Editing a minibinder against a DUF4384 domain-containing protein

The starting design was a 65-residue minibinder, modelled with its second strand lying along a strand of the target, a DUF4384 domain-containing protein from Gammaproteobacteria. Every structure here, and every gain, loss or tie in binding, was a computed estimate rather than a measurement.

Target sequence: MNETNRGRGYGAGLWLAMLLWLGSAGAQPPATPAAPINVAVTTHLGDAQRFRQGDELSLLLSLDRAAYVLLIYRDAAGRLSRLLPLPGKTDQRMAAGAFLPFPDKQTGLHLTVTPPFGRETVWFFAAGSPFPLAEIDALSVSPGNFDALLRRIRQHGSGTDYGEAHTVIDTEAAGDG

Starting binder: MTRKELEELIKELKEKGLKDNIIEIQTRSGLKVILHPKNGFTPEEIEDFIKYNLKEEIAEVEANE

Folding the sequences together gives this model.
């Protein structure tokens, strides 16, 4: 008699009553809160690697859920290029995965390092809804707008599932001058 | 790149499918984009890369016309 399945119904009822009492401070969870997306970005040489002028840049992207993505390069002078979504696209959705290559070499897209040289960053963002590319591109025209750009991206992320990561590389002129 | 050079490049890509050519585009940042049209990019996709990376130059040329 003590192991009856009707006991489970009582447990559920007790939970609802306790939640009502403890929920006076807003402990009741909202329906479907936005959740973090775990993302990562690194290079084929790992983090904090040195690249020389003309070296090929290959990235490895990771995300734990399918999401819309945004990939931005910030050079040593603070100049910005959007790498994903590709030009002409309105969004880019990626499946979950670890160490997903970008560029995909089979597509014939390659990236190589050019001046200016110094400390540079690659920023990877994932969200549950498409990024506002027109606004992002408008902010990206000036290096002075990077903080505003990050705020806009994060504002978009605050309304949905979201994750961000960045990695640092060092770039330098060719060594054999 | 001038507006005239861009128009000629796009015309060639659309007419001939420049299979053996490599397209190199200096971005606004410290990266160069290298495209092999034969491997998967259509002429329209290459145009989008060029326009994105030359957006301000092309707009200035058109405004001066």
């Amino acid at each position: 008699m003590n192991e009856t399945n009707r006991g489970r119904g009582y447990g559920a009822g007790l939970w609802l009553a306790m939640l009502l009492w403890l929920g006076s401070a807003g402990a009741q969870p909202p329906a479907t809160p936005a959740a973090p997306i775990n993302v990562a970005v690194t290079t084929h040489l790992g983090d904090a690697q040195r690249f020389r002028q003309g070296d090929e840049l290959s990235l490895l992207l990771s995300l734990d859920r399918a999401a819309y993505v945004l990939l931005i390069y910030r050079d040593a002078a603070g100049r910005l290029s959007r790498l994903l979504p590709l030009p002409g696209k309105t969004d880019q959705r990626m499946a979950a995965g670890a160490f997903l290559p970008f560029p995909d070499k089979q597509t014939g897209l390659h990236l190589t390092v050019t001046p200016p040289f110094g400390r540079e960053t690659v920023w990877f963002f994932a969200a549950g809804s498409p990024f506002p590319l027109a606004e992002i591109d408008a902010l990206s025209v000036s290096p002075g707008n990077f903080d505003a750009l990050l705020r806009r991206i994060r504002q978009h992320g605050s309304g949905t599932d979201y994750g961000e990561a960045h990695t640092v590389i060092d770039t330098e002129a060719a060594g054999d001058g | 790149m001038t507006r005239k050079e861009l128009e000629e490049l796009i015309k060639e890509l659309k007419e001939k499918g420049l299979k053996d050519n490599i397209i190199e585009i200096q971005t606004r940042s410290g990266l160069k984009v290298i495209l092999h049209p034969k491997n998967g990019f259509t002429p329209e996709e290459i145009e989008d890369f060029i326009k994105y990376n030359l957006k301000e130059e092309i707009a200035e040329v058109e405004a001066n016309e």

Binder residues G30, K32, I34 and H36 formed a ladder of backbone hydrogen bonds with target T114, T112, H110 and G108. Alongside it, binder L31 lay against target L57, Y73 and L83, while the binder's second helix covered the target loop from L86 to K89. Each step edited the best design so far, which we call the parent sequence.

Step 1. For F41I, the predicted binding verdict was favorable. This binder loop position had touched target T107, G108 and L109, and the smaller isoleucine kept only the first two. Binder F49 also lost target L86, so the contacts did not explain the gain. F41I entered the parent sequence.

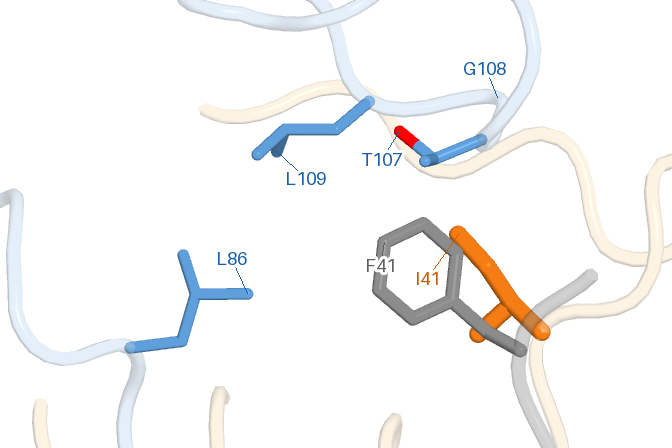
F41I near target T107, G108 and L109, with the old side chain gray, the new one orange and target residues blue. These views use one predicted model apiece and draw its polar contacts as dashes; the text goes by what most predictions agree on, which may be fewer bonds.

Step 2. K32R+Y52S brought a steep decline in predicted affinity, and no reliable bound arrangement emerged. Binder K32 had paired with target T112 and leaned on T114, while Y52, in the second helix, had covered target R82 and P87 and hydrogen-bonded to the R82 backbone. Serine probably could not span that distance, but either edit could have been responsible.

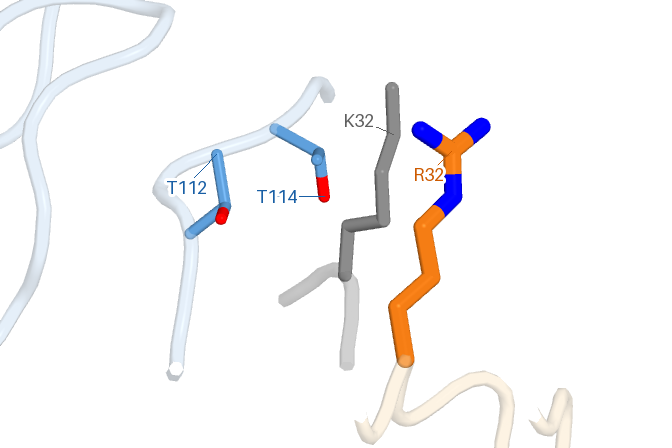
K32R beside target T112 and T114.

Step 3. With R28K, computed binding was essentially unchanged. In the binder loop between the strands, arginine had only grazed target R79, L80, S81 and V141, and lysine grazed the first three. The swap kept the positive charge and changed little contact. The parent sequence retained arginine.

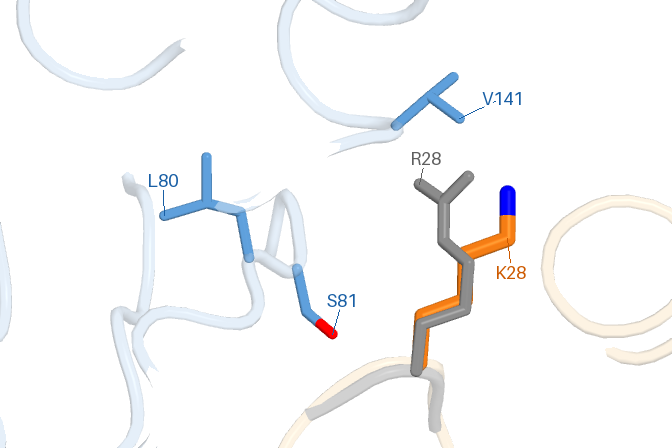
R28K near target L80, S81 and V141.

Step 4. Set against the parent sequence, L31Y+N39T was predicted to bind far more weakly, and could not be placed with any certainty. Binder L31 had filled the largely hydrophobic patch of target L57, Y73 and L83, which a bulkier tyrosine might have crowded. Loop residue N39 had touched target G108, and its share of the loss could not be separated.

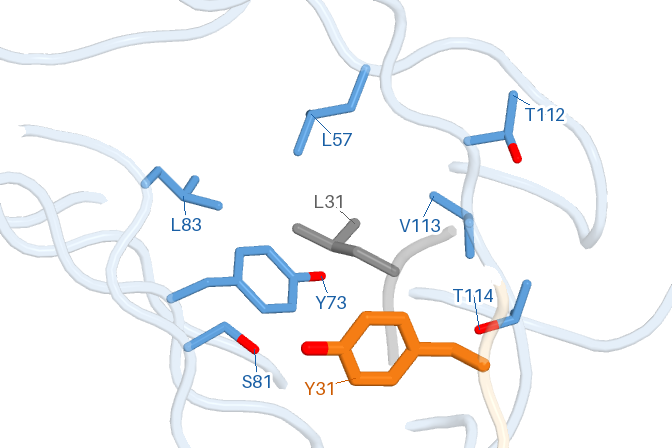
L31Y overlaid on the earlier pose, among target L57, Y73 and L83.

Step 5. K32A+Y52W made for a much worse binder in the prediction, with no trustworthy complex to inspect. Alanine removed most of the side chain that had rested on target T114. Tryptophan kept an aromatic ring for target R82 and P87, but was larger and lacked tyrosine's hydroxyl. As in step 2, the two positions changed together, so neither could be singled out.

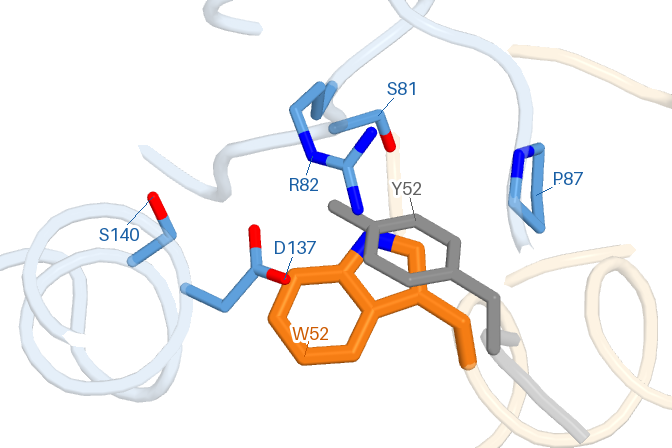
Y52W near target S81, R82 and P87.

Step 6. Next came L31N+D48Q, which sharply reduced predicted binding and left the docking uncertain. Asparagine put a polar amide where leucine had met target L57, Y73 and L83, plausibly a poor trade. Binder D48, in the second helix, had lain against target P87 and G88, so its replacement may also have mattered.

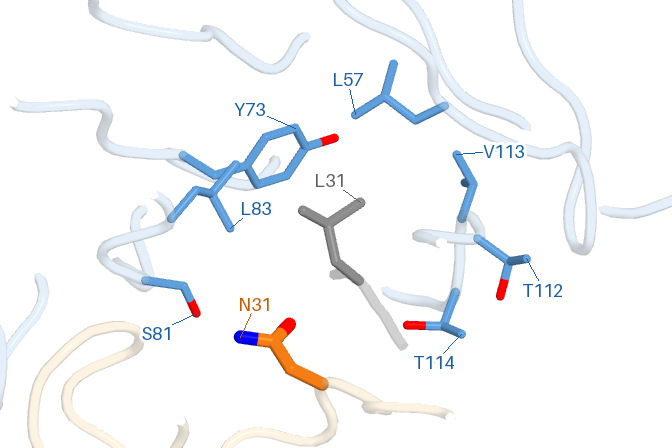
L31N overlaid on the earlier pose, among target L57, Y73 and L83.

Step 7. For K32N alone, the computed verdict was unfavorable. Asparagine preserved both the backbone bond to target T112 and the contact with T114. The losses appeared nearby, where binder Q26 and T27 gave up their hydrogen bonds to target T114 and S81, suggesting a small shift in the neighboring loop. The parent sequence stood.

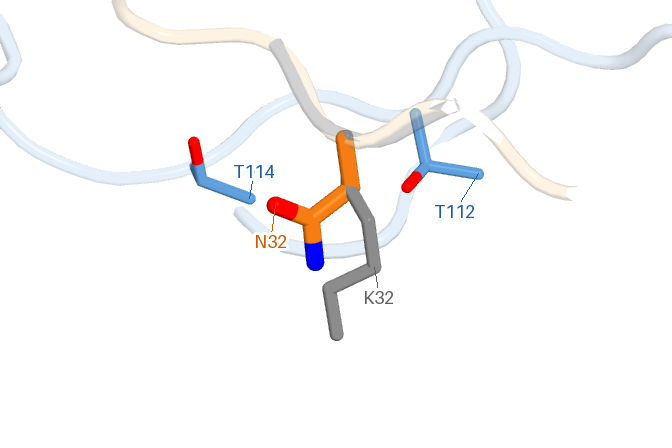
K32N beside target T112 and T114.

Step 8. S29Q+I41N produced a large drop in predicted affinity and no dependable model of the complex. Binder S29 had nestled against target D75, R79 and L80 while hydrogen-bonding to S81, a space that glutamine may have overfilled. The second edit made the side chain facing target T107 and G108 polar, and could also have contributed.

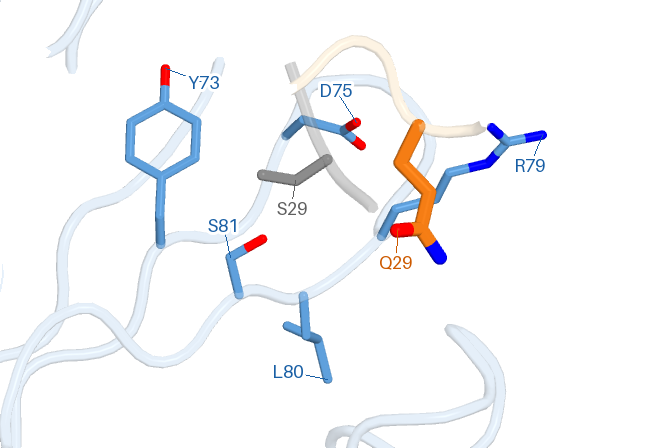
S29Q overlaid on the earlier pose, near target D75, R79, L80 and S81.

Step 9. With L31Q, modelled binding was greatly weakened, and the binder found no convincing placement. This time position 31 changed alone. Together with the tyrosine and asparagine variants, the result suggested that target L57, Y73 and L83 wanted a nonpolar side chain of about leucine's size.

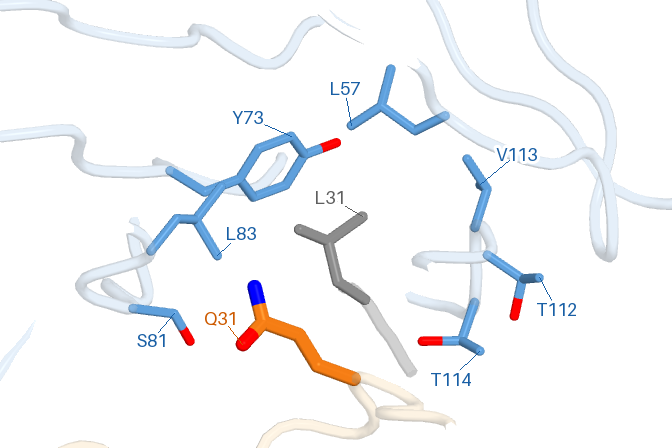
L31Q overlaid on the earlier pose, among target L57, Y73 and L83.

Step 10. Compared with the parent sequence, Q26M was predicted to be far inferior, with no credible binding geometry. Q26, on the binder's first strand, had touched and hydrogen-bonded to target T114. Methionine has similar reach but no amide, so losing that polar group may have mattered, although the cause remained uncertain.

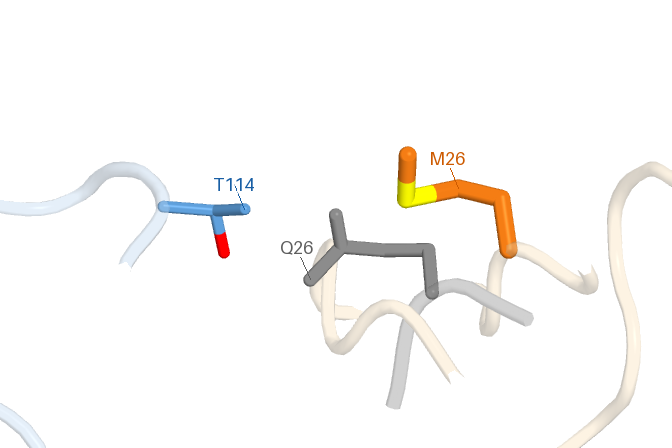
Q26M overlaid on the earlier pose, beside target T114.

Step 11. T27R+K32N made for a better predicted binder. In the binder loop, R27 kept threonine's hydrogen bond to target S81 and also packed against that residue. N32 held the backbone pairing with T112 but no longer rested on T114. Binder G30 gained a backbone hydrogen bond to target Y73, and V33 reached target L111. Meanwhile Q26 lost its bond to T114, S29 left D75, and L31 left L57. Since K32N alone had hurt this same parent sequence, T27R made the difference, though it was never tried without N32. Both edits were carried forward.

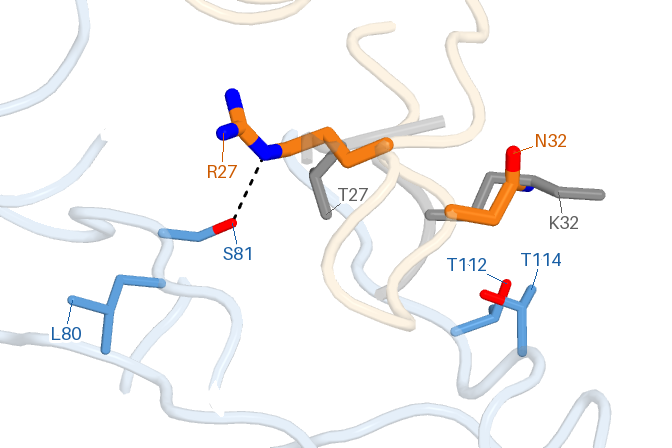
T27R+K32N near target L80, S81, T112 and T114.

Step 12. R28K, tried on the new parent sequence, strongly reduced predicted binding. Arginine had now been resting against target R79, whereas lysine only brushed D75 and R79. Binder Q26 lost target T114 and D48 lost P87, despite new contacts from L35 and K38. The swap that had been neutral in step 3 apparently cost more once its surroundings had changed.

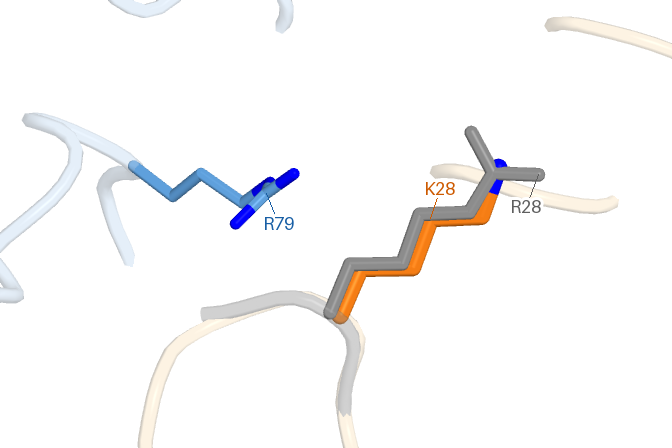
R28K beside target R79.

Step 13. For H36L, the predicted verdict was strongly unfavorable, and the bound position was unresolved. Binder H36, just beyond the second strand, had closed the ladder with a backbone bond to target G108. Leucine could in principle make that bond too, so the contacts did not account for the loss.

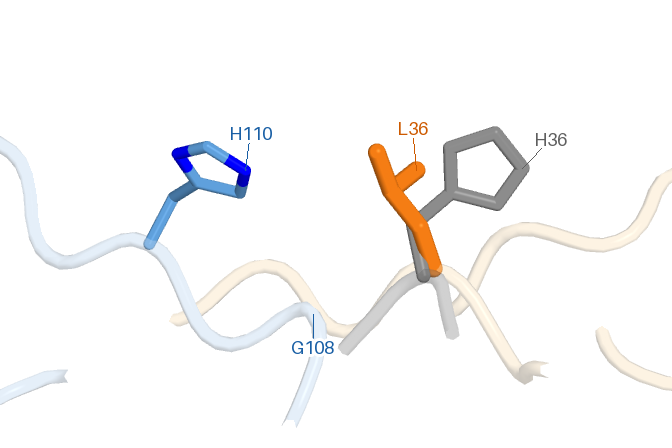
H36L near target G108 and H110.

Step 14. I41F improved predicted affinity over the parent sequence. Isoleucine by then had no consistent contact with the target, while the restored phenylalanine reached target L86 and K89, different partners from its original ones. Binder G40 gained a backbone bond to K89, and L35 and H36 settled against target L109 and G108, although D48 left P87 and G88. Given step 1, the ring's advantage seemed to depend on the edits at 27 and 32. I41F was kept.

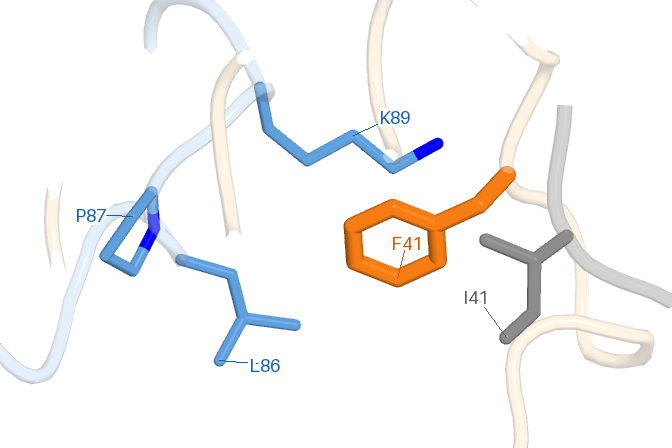
I41F near target L86, P87 and K89, with the old binder overlaid on the new pose.

Step 15. With V33D+N39S, computed binding fell a long way, and no well-defined complex formed. Binder V33, in the paired strand, had lain against target L111, whereas N39 had made no lasting contact. Placing a charge against leucine was the likelier culprit, though the edits were not tested separately.

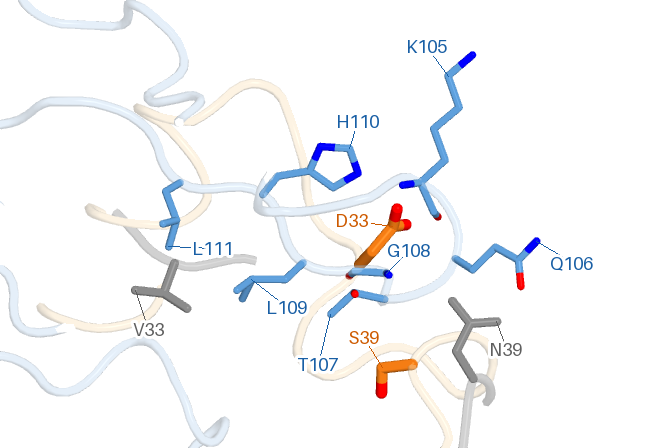
V33D+N39S overlaid on the earlier pose, along target K105 to L111.

Step 16. Set against the parent sequence, L35Y+K55Q was predicted to bind less well. On the binder's second strand, tyrosine kept leucine's contact with target L109 and added G108, but neighboring H36, G40 and F41 lost contacts with G108, K89 and L86. In the second helix, K55 had hydrogen-bonded to the backbone of target L80 and S140, while glutamine merely skimmed D137 and V141. Gains by binder R27 and D48 did not compensate, and either edit could have caused the decline.

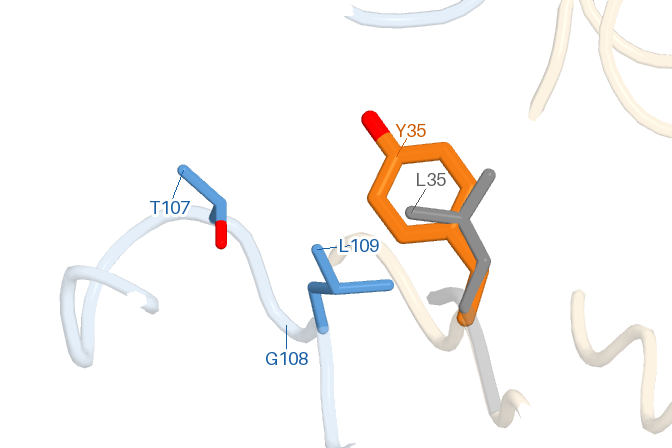
L35Y near target T107, G108 and L109.

Step 17. R28L made for a much poorer predicted binder. Arginine had only lightly touched target D75, R79, P115 and P116, and leucine made no sustained contact. Farther away, binder F41 and E45 lost their packing against target K89, while D48 regained G88. The slight local contacts hardly explained so large a loss.

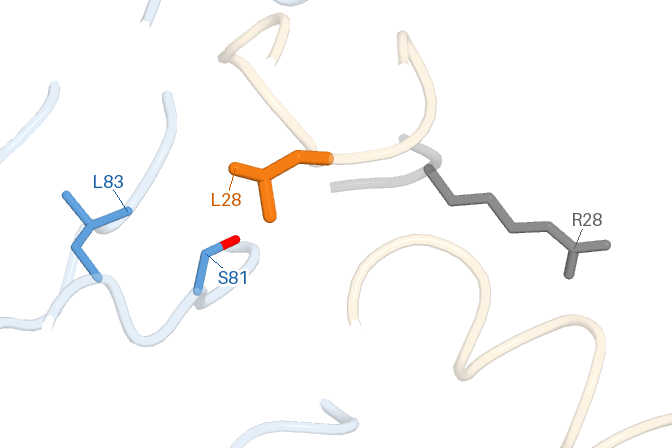
R28L near target S81 and L83, with the old binder overlaid on the new pose.

The best design was the one from step 14, predicted to bind far better than the start, with a confidently modelled interface. Because position 41 had returned to phenylalanine, it differed from the start only by T27R+K32N.

Final binder: MTRKELEELIKELKEKGLKDNIIEIQRRSGLNVILHPKNGFTPEEIEDFIKYNLKEEIAEVEANE

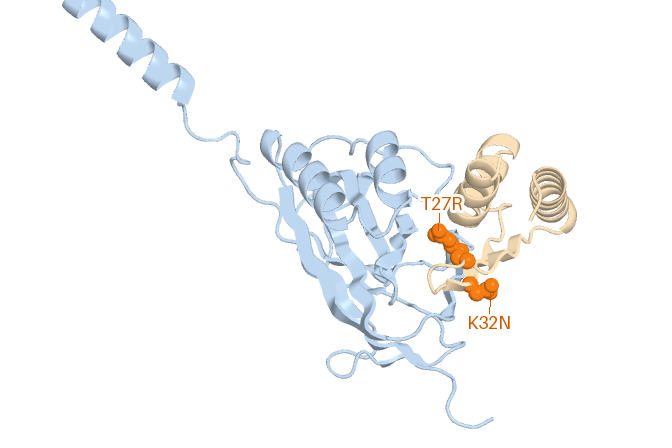
The final complex, with the target pale blue, the binder pale orange and side chains that differ from the start as orange spheres.

So what did this target want? The predictions favored a binder strand paired along target G108 to T114, with nonpolar side chains beside it: L31 against target L57, Y73 and L111, V33 against L111, and L35 against L109. In the preceding binder loop, they favored R27, alongside N32, and a small S29, both hydrogen-bonding to target S81. The best design also set aromatic F41, F49 and Y52 over target R82, L86, P87, K89 and L109, with binder E45 forming a salt bridge to K89 and K55 reaching the backbone of L80 and S140.

The predictions argued against a polar residue at binder position 31, methionine at 26, leucine at 36, and asparagine at 32 without R27. Once T27R+K32N was present, they preferred arginine at 28 and phenylalanine at 41. Paired edits gave less certain warnings against extra bulk at 29, 31 or 35, a charge at 33, and replacing Y52 or K55.